# Fitting a helical minibinder to a putative pre-16S rRNA nuclease

The surface at stake here was part strand and part helix. On one side lay a few short strands and their connecting loops, and on the other a helical region with exposed aliphatic side chains. It belonged to a putative pre-16S rRNA nuclease from Actinomycetes, and an 88-residue minibinder covered it, chiefly with its first two helices. Every structure and binding change we will look at came from a computer model assessing predicted interfaces, and none was measured.

Target sequence: MRTGVRLGIDVGKARVGVARSDLHGMLATPVETVPRDLAGDADLARIAAIASELEAVEAVVGLPLNLRGERTPSTEDAERFAQRLADRLDAPGVTVRLVDERLSTVSAQGQLRQAGKKTKQSRSIIDQAAAVVILQHALDVERARDDAPGQAVVPRERSGEETQS

Starting binder: DDEIEEIFKAYKKEHQKIDKKYKNDKEMQKVLFKAGYKMMDLAVAAYNGEPNSEKYEKQAKKFLKKLMKEPLSRKELLKIQKKFLKSN

Modelled complex:
């Protein structure tokens, strides 16, 4: 089991749920709900700030597939977000991985979506809980297999350009 | 609705304080993160209106109140959280 704080990331259309682990990767807990910034990168900047504050070494992004394991538009959105995050976190040396959500989040996501009929403010707990479920599954897989969970997202050179100033 | 959200928000602040103060304390870290996970479970259950949701909200509020009483020693913090983890 690797040492270091991990982040868990649940990518939603309007909001991003953020979770964190303890230093030893035993348990995940909720951190924050971050608004999506579809026009800019304020969401990525906030996650990078959280990673810096917690001295995180890795972020785990949930990869949403349908119950049959098939790709959806949400899958593509999460992959694009994970790539942008990996590019942003490359300079501080924080790795990004994509982890299949199906086994960790199916029942919880069903409950969370029914609750999402309530007020917008009540959704922040649900977003963070979804991120916790994603991260906890990833931690359990790593512990069981003694290997990093899911698939690494390789930073792109264009996003990792060295400072020119 | 609002009450469970405010309890959970206040708890996350207390969780962060304990995490920072006891950063290198393996026993405190283990207990702290188990308690945080349980608090999330209670908050989600209360938010979803599950059977016993009023009980879950009361449990969360009671635990938070104990954590906010200061000063608390390391031994007292461990005891409060361990008791919370054993409760149903």
């Amino acid at each position: 089991m690797r040492t270091g704080v991990r982040l868990g990331i649940d990518v939603g259309k309007a909001r991003v749920g953020v979770a964190r682990s303890d230093l030893h990767g035993m348990l995940a807990t909720p951190v924050e709900t971050v608004p999506r910034d579809l026009a800019g990168d304020a969401d990525l900047a906030r996650i990078a700030a959280i990673a810096s504050e917690l001295e995180a070494v890795e972020a785990v992004v949930g990869l949403p597939l349908n119950l049959r394991g098939e790709r959806t538009p949400s899958t593509e959105d999460a992959e694009r977000f994970a790539q942008r995050l990996a590019d942003r976190l490359d300079a501080p040396g924080v790795t990004v991985r994509l982890v299949d959500e199906r086994l960790s989040t199916v029942s919880a996501q069903g409950q969370l979506r029914q609750a999402g009929k309530k007020t917008k403010q009540s959704r922040s707990i649900i977003d963070q809980a979804a991120a916790v479920v994603i991260l906890q599954h990833a931690l359990d897989v790593e512990r069981a297999r003694d290997d990093a969970p899911g698939q690494a997202v390789v930073p792109r050179e264009r996003s990792g350009e060295e400072t020119q100033s | 609705d609002d009450e469970i959200e405010e309890i959970f928000k206040a708890y996350k602040k207390e969780h962060q304080k304990i995490d920072k103060k006891y950063k290198n304390d393996k026993e405190m870290q283990k207990v702290l993160f188990k308690a945080g996970y349980k608090m999330m479970d209670l908050a989600v259950a209360a938010y979803n209106g599950e059977p016993n949701s009023e009980k879950y909200e009361k449990q969360a509020k009671k635990f938070l109140k104990k954590l906010m009483k200061e000063p608390l020693s390391r031994k007292e913090l461990l005891k409060i959280q361990k008791k919370f983890l054993k409760s149903n």

At the start, the binder's first helix ran past the target's Ile125, Pro30, Thr29 and Arg20, while its second reached from the loop around Leu27 to Val132 and Ile126. A script chose the substitutions, making each on the best design so far.

## 1. Tyr47Ile

With Tyr47Ile, the predicted interaction between binder and target benefited. Tyr47, in the binder's second helix, had rested against the target's Lys118, Ser122 and Ile126, with a backbone hydrogen bond to Lys118. Isoleucine gave up that bond and settled against Thr119, Ser122 and Ile125. A compact, branched hydrocarbon may have fitted this corner more easily than a long aromatic ring. Ile47 was carried forward.

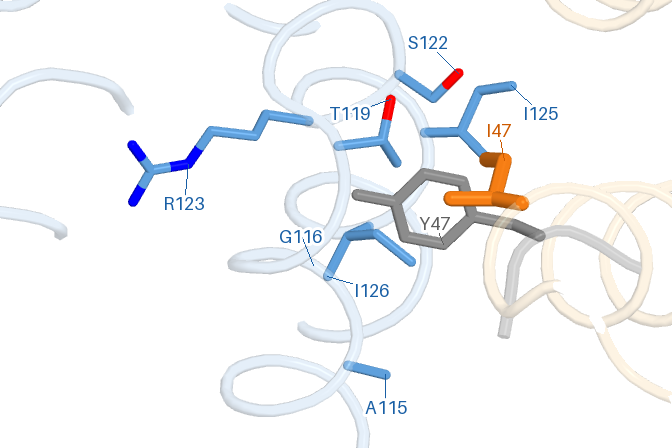
Tyr47Ile near the target's Thr119, Ser122, Ile125 and Ile126, with the old side chain gray, the new one orange and target residues blue. These views use one predicted model apiece and draw its polar contacts as dashes; a bond that most other predictions lack is treated as absent in the text.

## 2. Gln16Lys

The bottom line on Gln16Lys was that predicted binding was essentially unaffected. On the binder's first helix, glutamine had formed a hydrogen bond with the target's Glu53, and lysine made a salt bridge to the same partner. That sounds like an upgrade, but surface charges are already well served by water, so pairing them often yields little. Gln16 stayed.

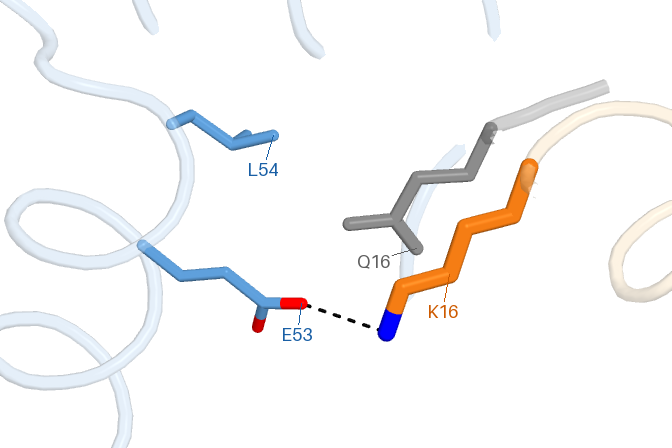
Gln16Lys beside the target's Glu53 and Leu54.

## 3. Glu5Asn

Consider Glu5Asn. Relative to the best design so far, computed affinity was neither clearly raised nor lowered. Glu5, early in the binder's first helix, had hydrogen-bonded to the target's Ser124 and touched Ile125. The shorter, neutral asparagine still touched Ile125, added Gln121 and bonded to Ser122 instead. Elsewhere, the binder's Asn48 lost contact with the target's Ala115. It looked like an even trade, and Glu5 was retained.

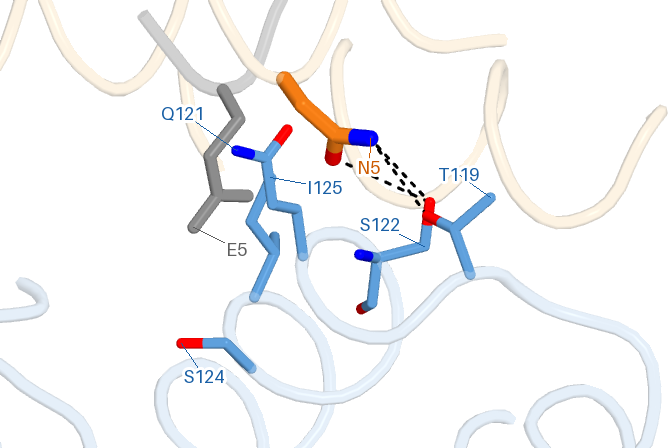
Glu5Asn with the target's Gln121, Ser122, Ser124 and Ile125.

## 4. Phe33Trp

For Phe33Trp, the affinity prediction was a steep decline from the best design so far. Phe33 projected from the binder's second helix into a site formed by the target's Arg20, Ser21, Asp22, Leu27 and Thr29. With tryptophan there, the model could no longer place the binder reliably, so we had no trustworthy new contacts to read. The double ring may have been too large for the space. Phe33 remained.

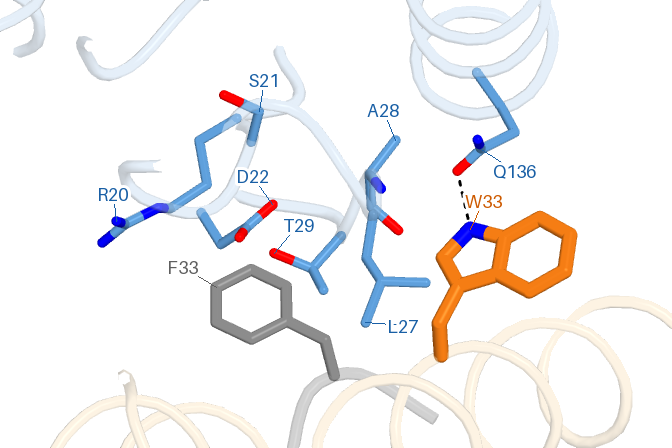
Phe33Trp among the target's Arg20, Ser21, Asp22, Leu27 and Thr29.

## 5. Met40Phe

The modelled interaction suffered badly with Met40Phe. Met40, further along the binder's second helix, lay against the target's Pro30, Ala129 and Val132, and phenylalanine reached those same residues. The differences appeared elsewhere: the binder's His15, Tyr37 and Val44 lost their respective contacts with the target's Thr29, Val132 and Ile126. Methionine can bend to fit a surface, whereas a rigid ring may have propped the two proteins apart. The substitution was dropped.

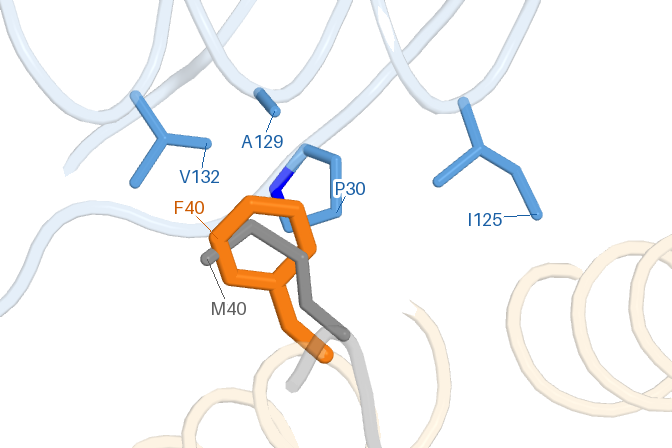
Met40Phe facing the target's Pro30, Ala129 and Val132.

## 6. Phe33Arg

Phe33Arg came down to much poorer predicted binding. The binder's ring between the target's Arg20 and Leu27 gave way to a long, positively charged chain, and no dependable arrangement of the complex emerged. You might have expected the target's Asp22 to welcome a positive charge, but Arg20 was close too, and arginine probably could not reproduce the snug fit of the phenyl ring. Phe33 was kept.

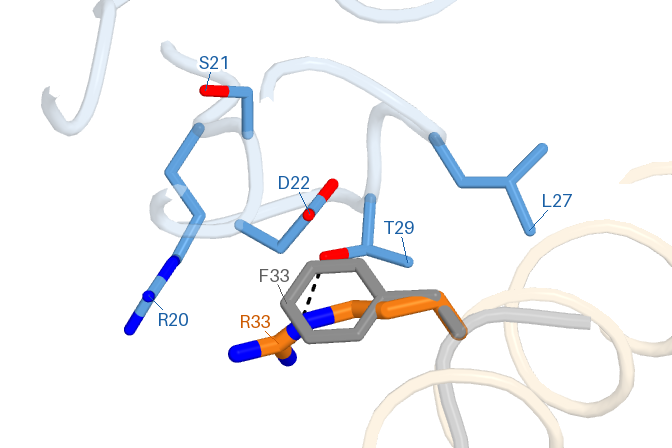
Phe33Arg shown with the target's Arg20, Asp22, Leu27 and Thr29.

## 7. Phe8Tyr

Now take Phe8Tyr, which sharply lowered the computed affinity. Phe8, on the binder's first helix, sat against the target's Pro30 and Ile125. Tyrosine kept both contacts, and the only listed loss was between the binder's Glu5 and the target's Ile125, which hardly explained so large an effect. One possibility is that the added hydroxyl was forced into a nonpolar space, giving up water without finding a partner. The design kept Phe8.

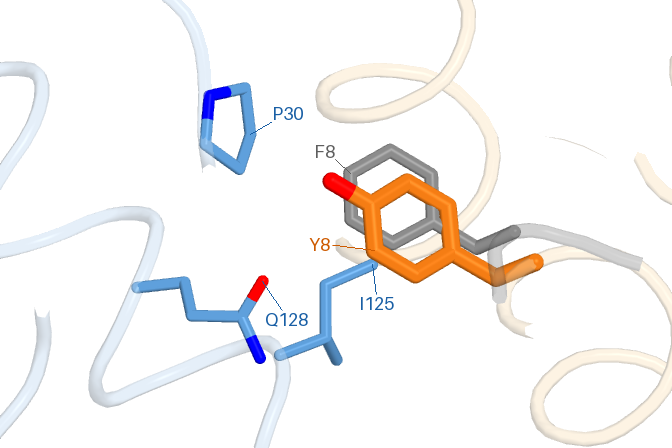
Phe8Tyr next to the target's Pro30, Ile125 and Gln128.

## 8. Phe33Glu

Predicted affinity with Phe33Glu fell far below that of the best design so far. Once the binder lost the ring that had lain against the target's Leu27 and Thr29, its position became uncertain. Glutamate might in principle have paired with the target's Arg20, but it also brought a negative charge toward Asp22 and removed much of the nonpolar surface. Neither sign of charge had replaced phenylalanine, which stayed.

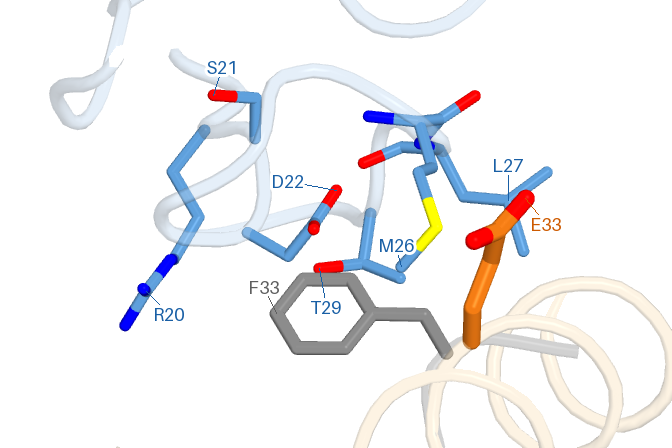
Phe33Glu laid onto the earlier design's pose, with the target's Arg20, Asp22, Leu27 and Thr29.

## 9. Phe33Leu

The predicted interaction suffered heavily under Phe33Leu. Leucine preserved the hydrophobic character of this binder position, yet the contacts with the target's Arg20, Leu27 and their neighbours again gave way to a complex that could not be modelled with confidence. Being greasy was evidently insufficient. Taken with the tryptophan, arginine and glutamate results, this suggested a need for the particular size and flat shape of phenylalanine. Phe33 was left in place.

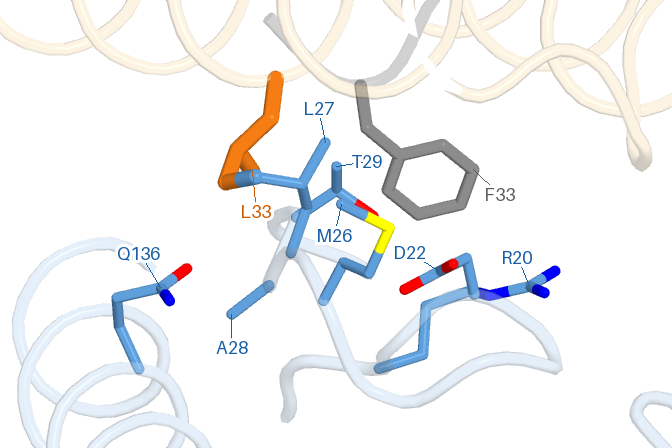
Phe33Leu amid the target's Arg20, Asp22, Leu27 and Thr29.

## 10. Gly36Ala

The upshot of Gly36Ala was far weaker predicted binding. Gly36, about one helical turn beyond the binder's Phe33, only grazed the target's Thr29 and Pro30. Alanine adds just a methyl group and usually favors a helix, but here it left the model without a convincing placement for the binder. Glycine's lack of a side chain probably let the helix approach the target's strand closely. Gly36 was retained.

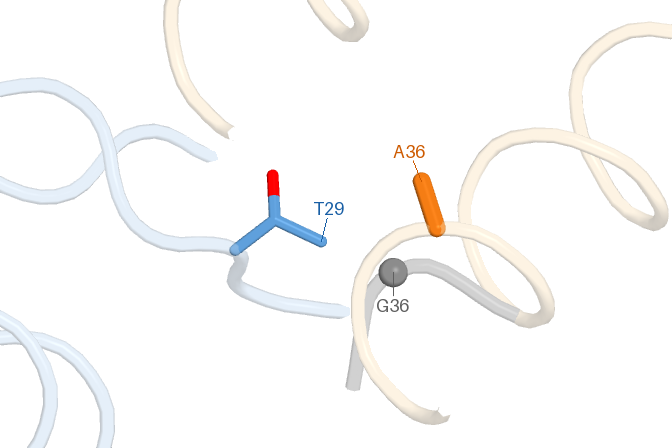
Gly36Ala laid onto the earlier design's pose, beside the target's Thr29.

## 11. Lys9Glu

Consider Lys9Glu. Against the best design so far, it raised the computed affinity. Lys9, in the binder's first helix, had made no consistent contact with the target, and glutamate merely brushed Ser124 and Gln128. The contacts alone did not account for the gain. Reversing a charge on this lysine-rich helix may have improved its electrostatic surroundings, though that is only an inference. Glu9 joined Ile47 in the design.

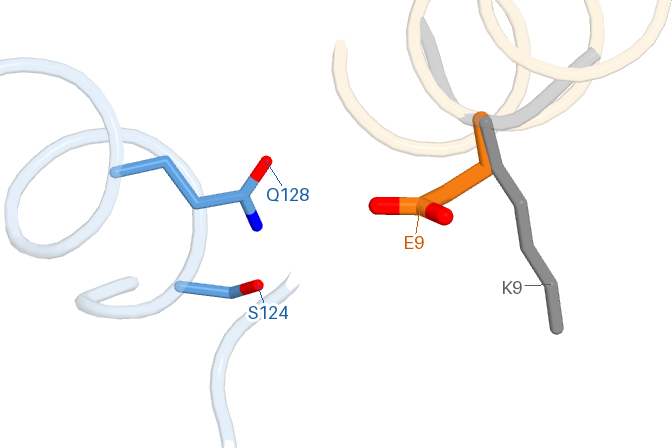
Lys9Glu near the target's Ser124 and Gln128.

## 12. Asp1Leu

For Asp1Leu, predicted affinity showed no real departure from the best design so far. Aspartate at the binder's amino terminus had no lasting contact with the target, and leucine only just reached Ser122. A hydrophobic side chain generally pays off when it can be buried, and this chain end probably offered little shelter. Asp1 stayed.

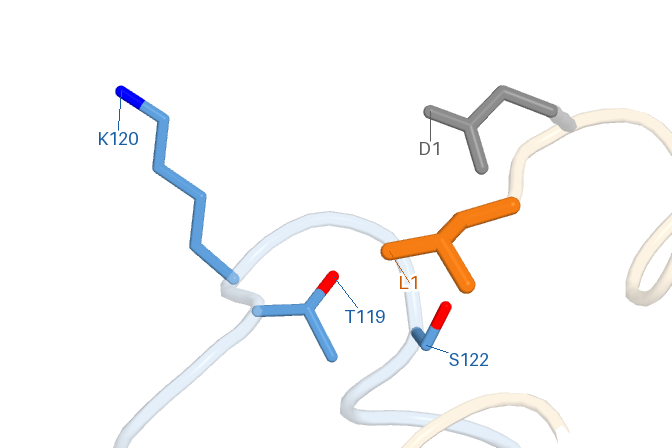
Asp1Leu with the target's Thr119, Lys120 and Ser122.

## 13. Asp19Tyr

The modelled interaction benefited from Asp19Tyr. Asp19, late in the binder's first helix, had formed a salt bridge with the target's Arg20. Tyrosine replaced it with a hydrogen bond and also lay against that arginine. Remember that arginine offers a flat guanidinium group and a hydrocarbon stem as well as a charge. A ring that engaged this surface while keeping a polar link plausibly outweighed the lost ion pair. Tyr19 was carried forward.

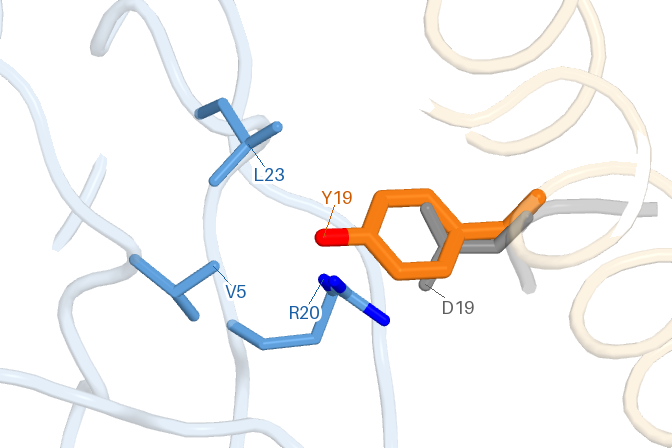
Asp19Tyr alongside the target's Val5, Arg20 and Leu23.

## 14. Asn48Leu

In short, Asn48Leu left predicted binding about where it was. Asn48, toward the end of the binder's second helix, had touched the target's Ala115 and made a backbone hydrogen bond with Lys118. Leucine kept the Ala115 contact but lost the bond, and the binder's Ile47 lost a contact it had by then with the target's Ile126. Any benefit from the extra nonpolar surface may have been offset by those losses. Asn48 remained.

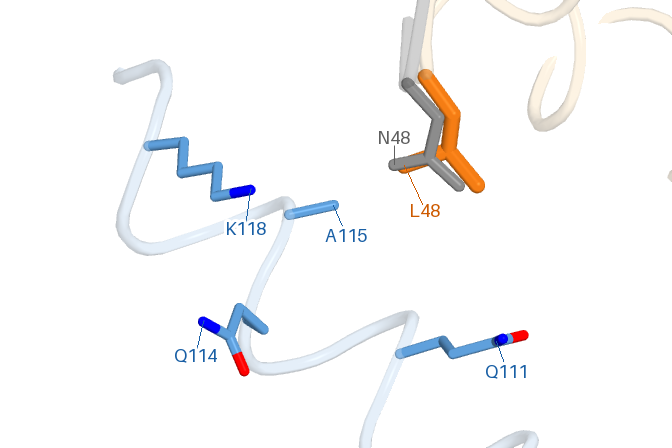
Asn48Leu by the target's Gln111, Ala115 and Lys118.

## 15. Ala43Trp

Finally among these second-helix neighbours, take Ala43Trp, which lowered the computed affinity relative to the best design so far. The binder's Ala43 had rested against the target's Ile125. Tryptophan touched that same residue without gaining another partner, while the binder's Glu5 lost its own contact with Ile125. The large ring may have crowded a spot that a methyl group already served. Ala43 was kept.

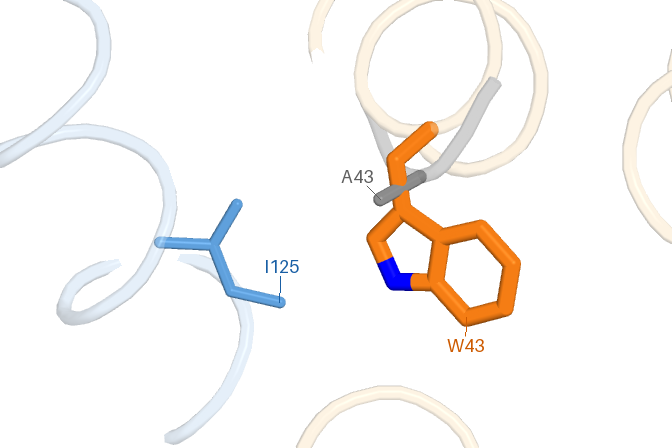
Ala43Trp against the target's Ile125.

## What this target wants from a binder

The best design overall carried Tyr47Ile, Lys9Glu and Asp19Tyr. Its predicted binding was far better than that of the starting design, and its interface was modelled with confidence.

Final binder: DDEIEEIFEAYKKEHQKIYKKYKNDKEMQKVLFKAGYKMMDLAVAAINGEPNSEKYEKQAKKFLKKLMKEPLSRKELLKIQKKFLKSN

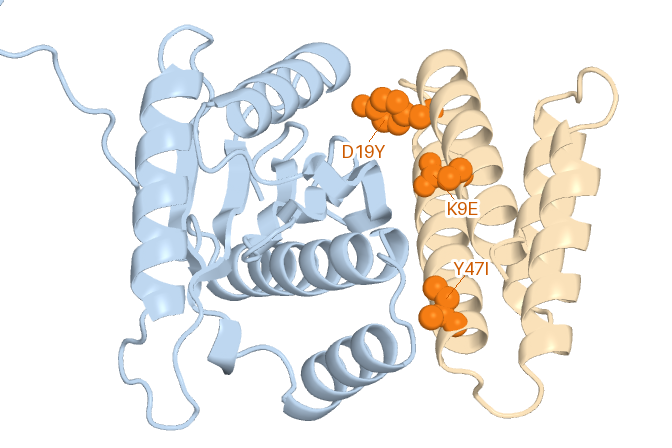
The whole final complex, with the target pale blue, the binder pale orange and the side chains that differ from the start as orange spheres.

The predictions favored a closely fitted, largely nonpolar centre. On the binder, that meant phenylalanine at position 33, between the target's Arg20, Leu27 and Thr29, and glycine at 36, passing Thr29 and Pro30. It also meant a plain phenyl ring at 8 against Pro30 and Ile125, flexible methionine at 40 against Pro30, Ala129 and Val132, and small alanine at 43 against Ile125. The changes to avoid were extra bulk at 36, 40 or 43, a hydroxyl at 8, and any of the larger, smaller or charged replacements tried at 33.

The predicted gains came from around that centre. The model preferred branched, aliphatic isoleucine at binder position 47, by the target's Ile125 and Ile126, and tyrosine at 19, where it could both cover and hydrogen-bond to Arg20. It also preferred glutamate to lysine at 9, for less clear reasons. The substitutions tried at 1, 5, 16 and 48 made little difference. For this surface, the predictions favored preserving the central fit and refining side-chain shape and charge at the rim.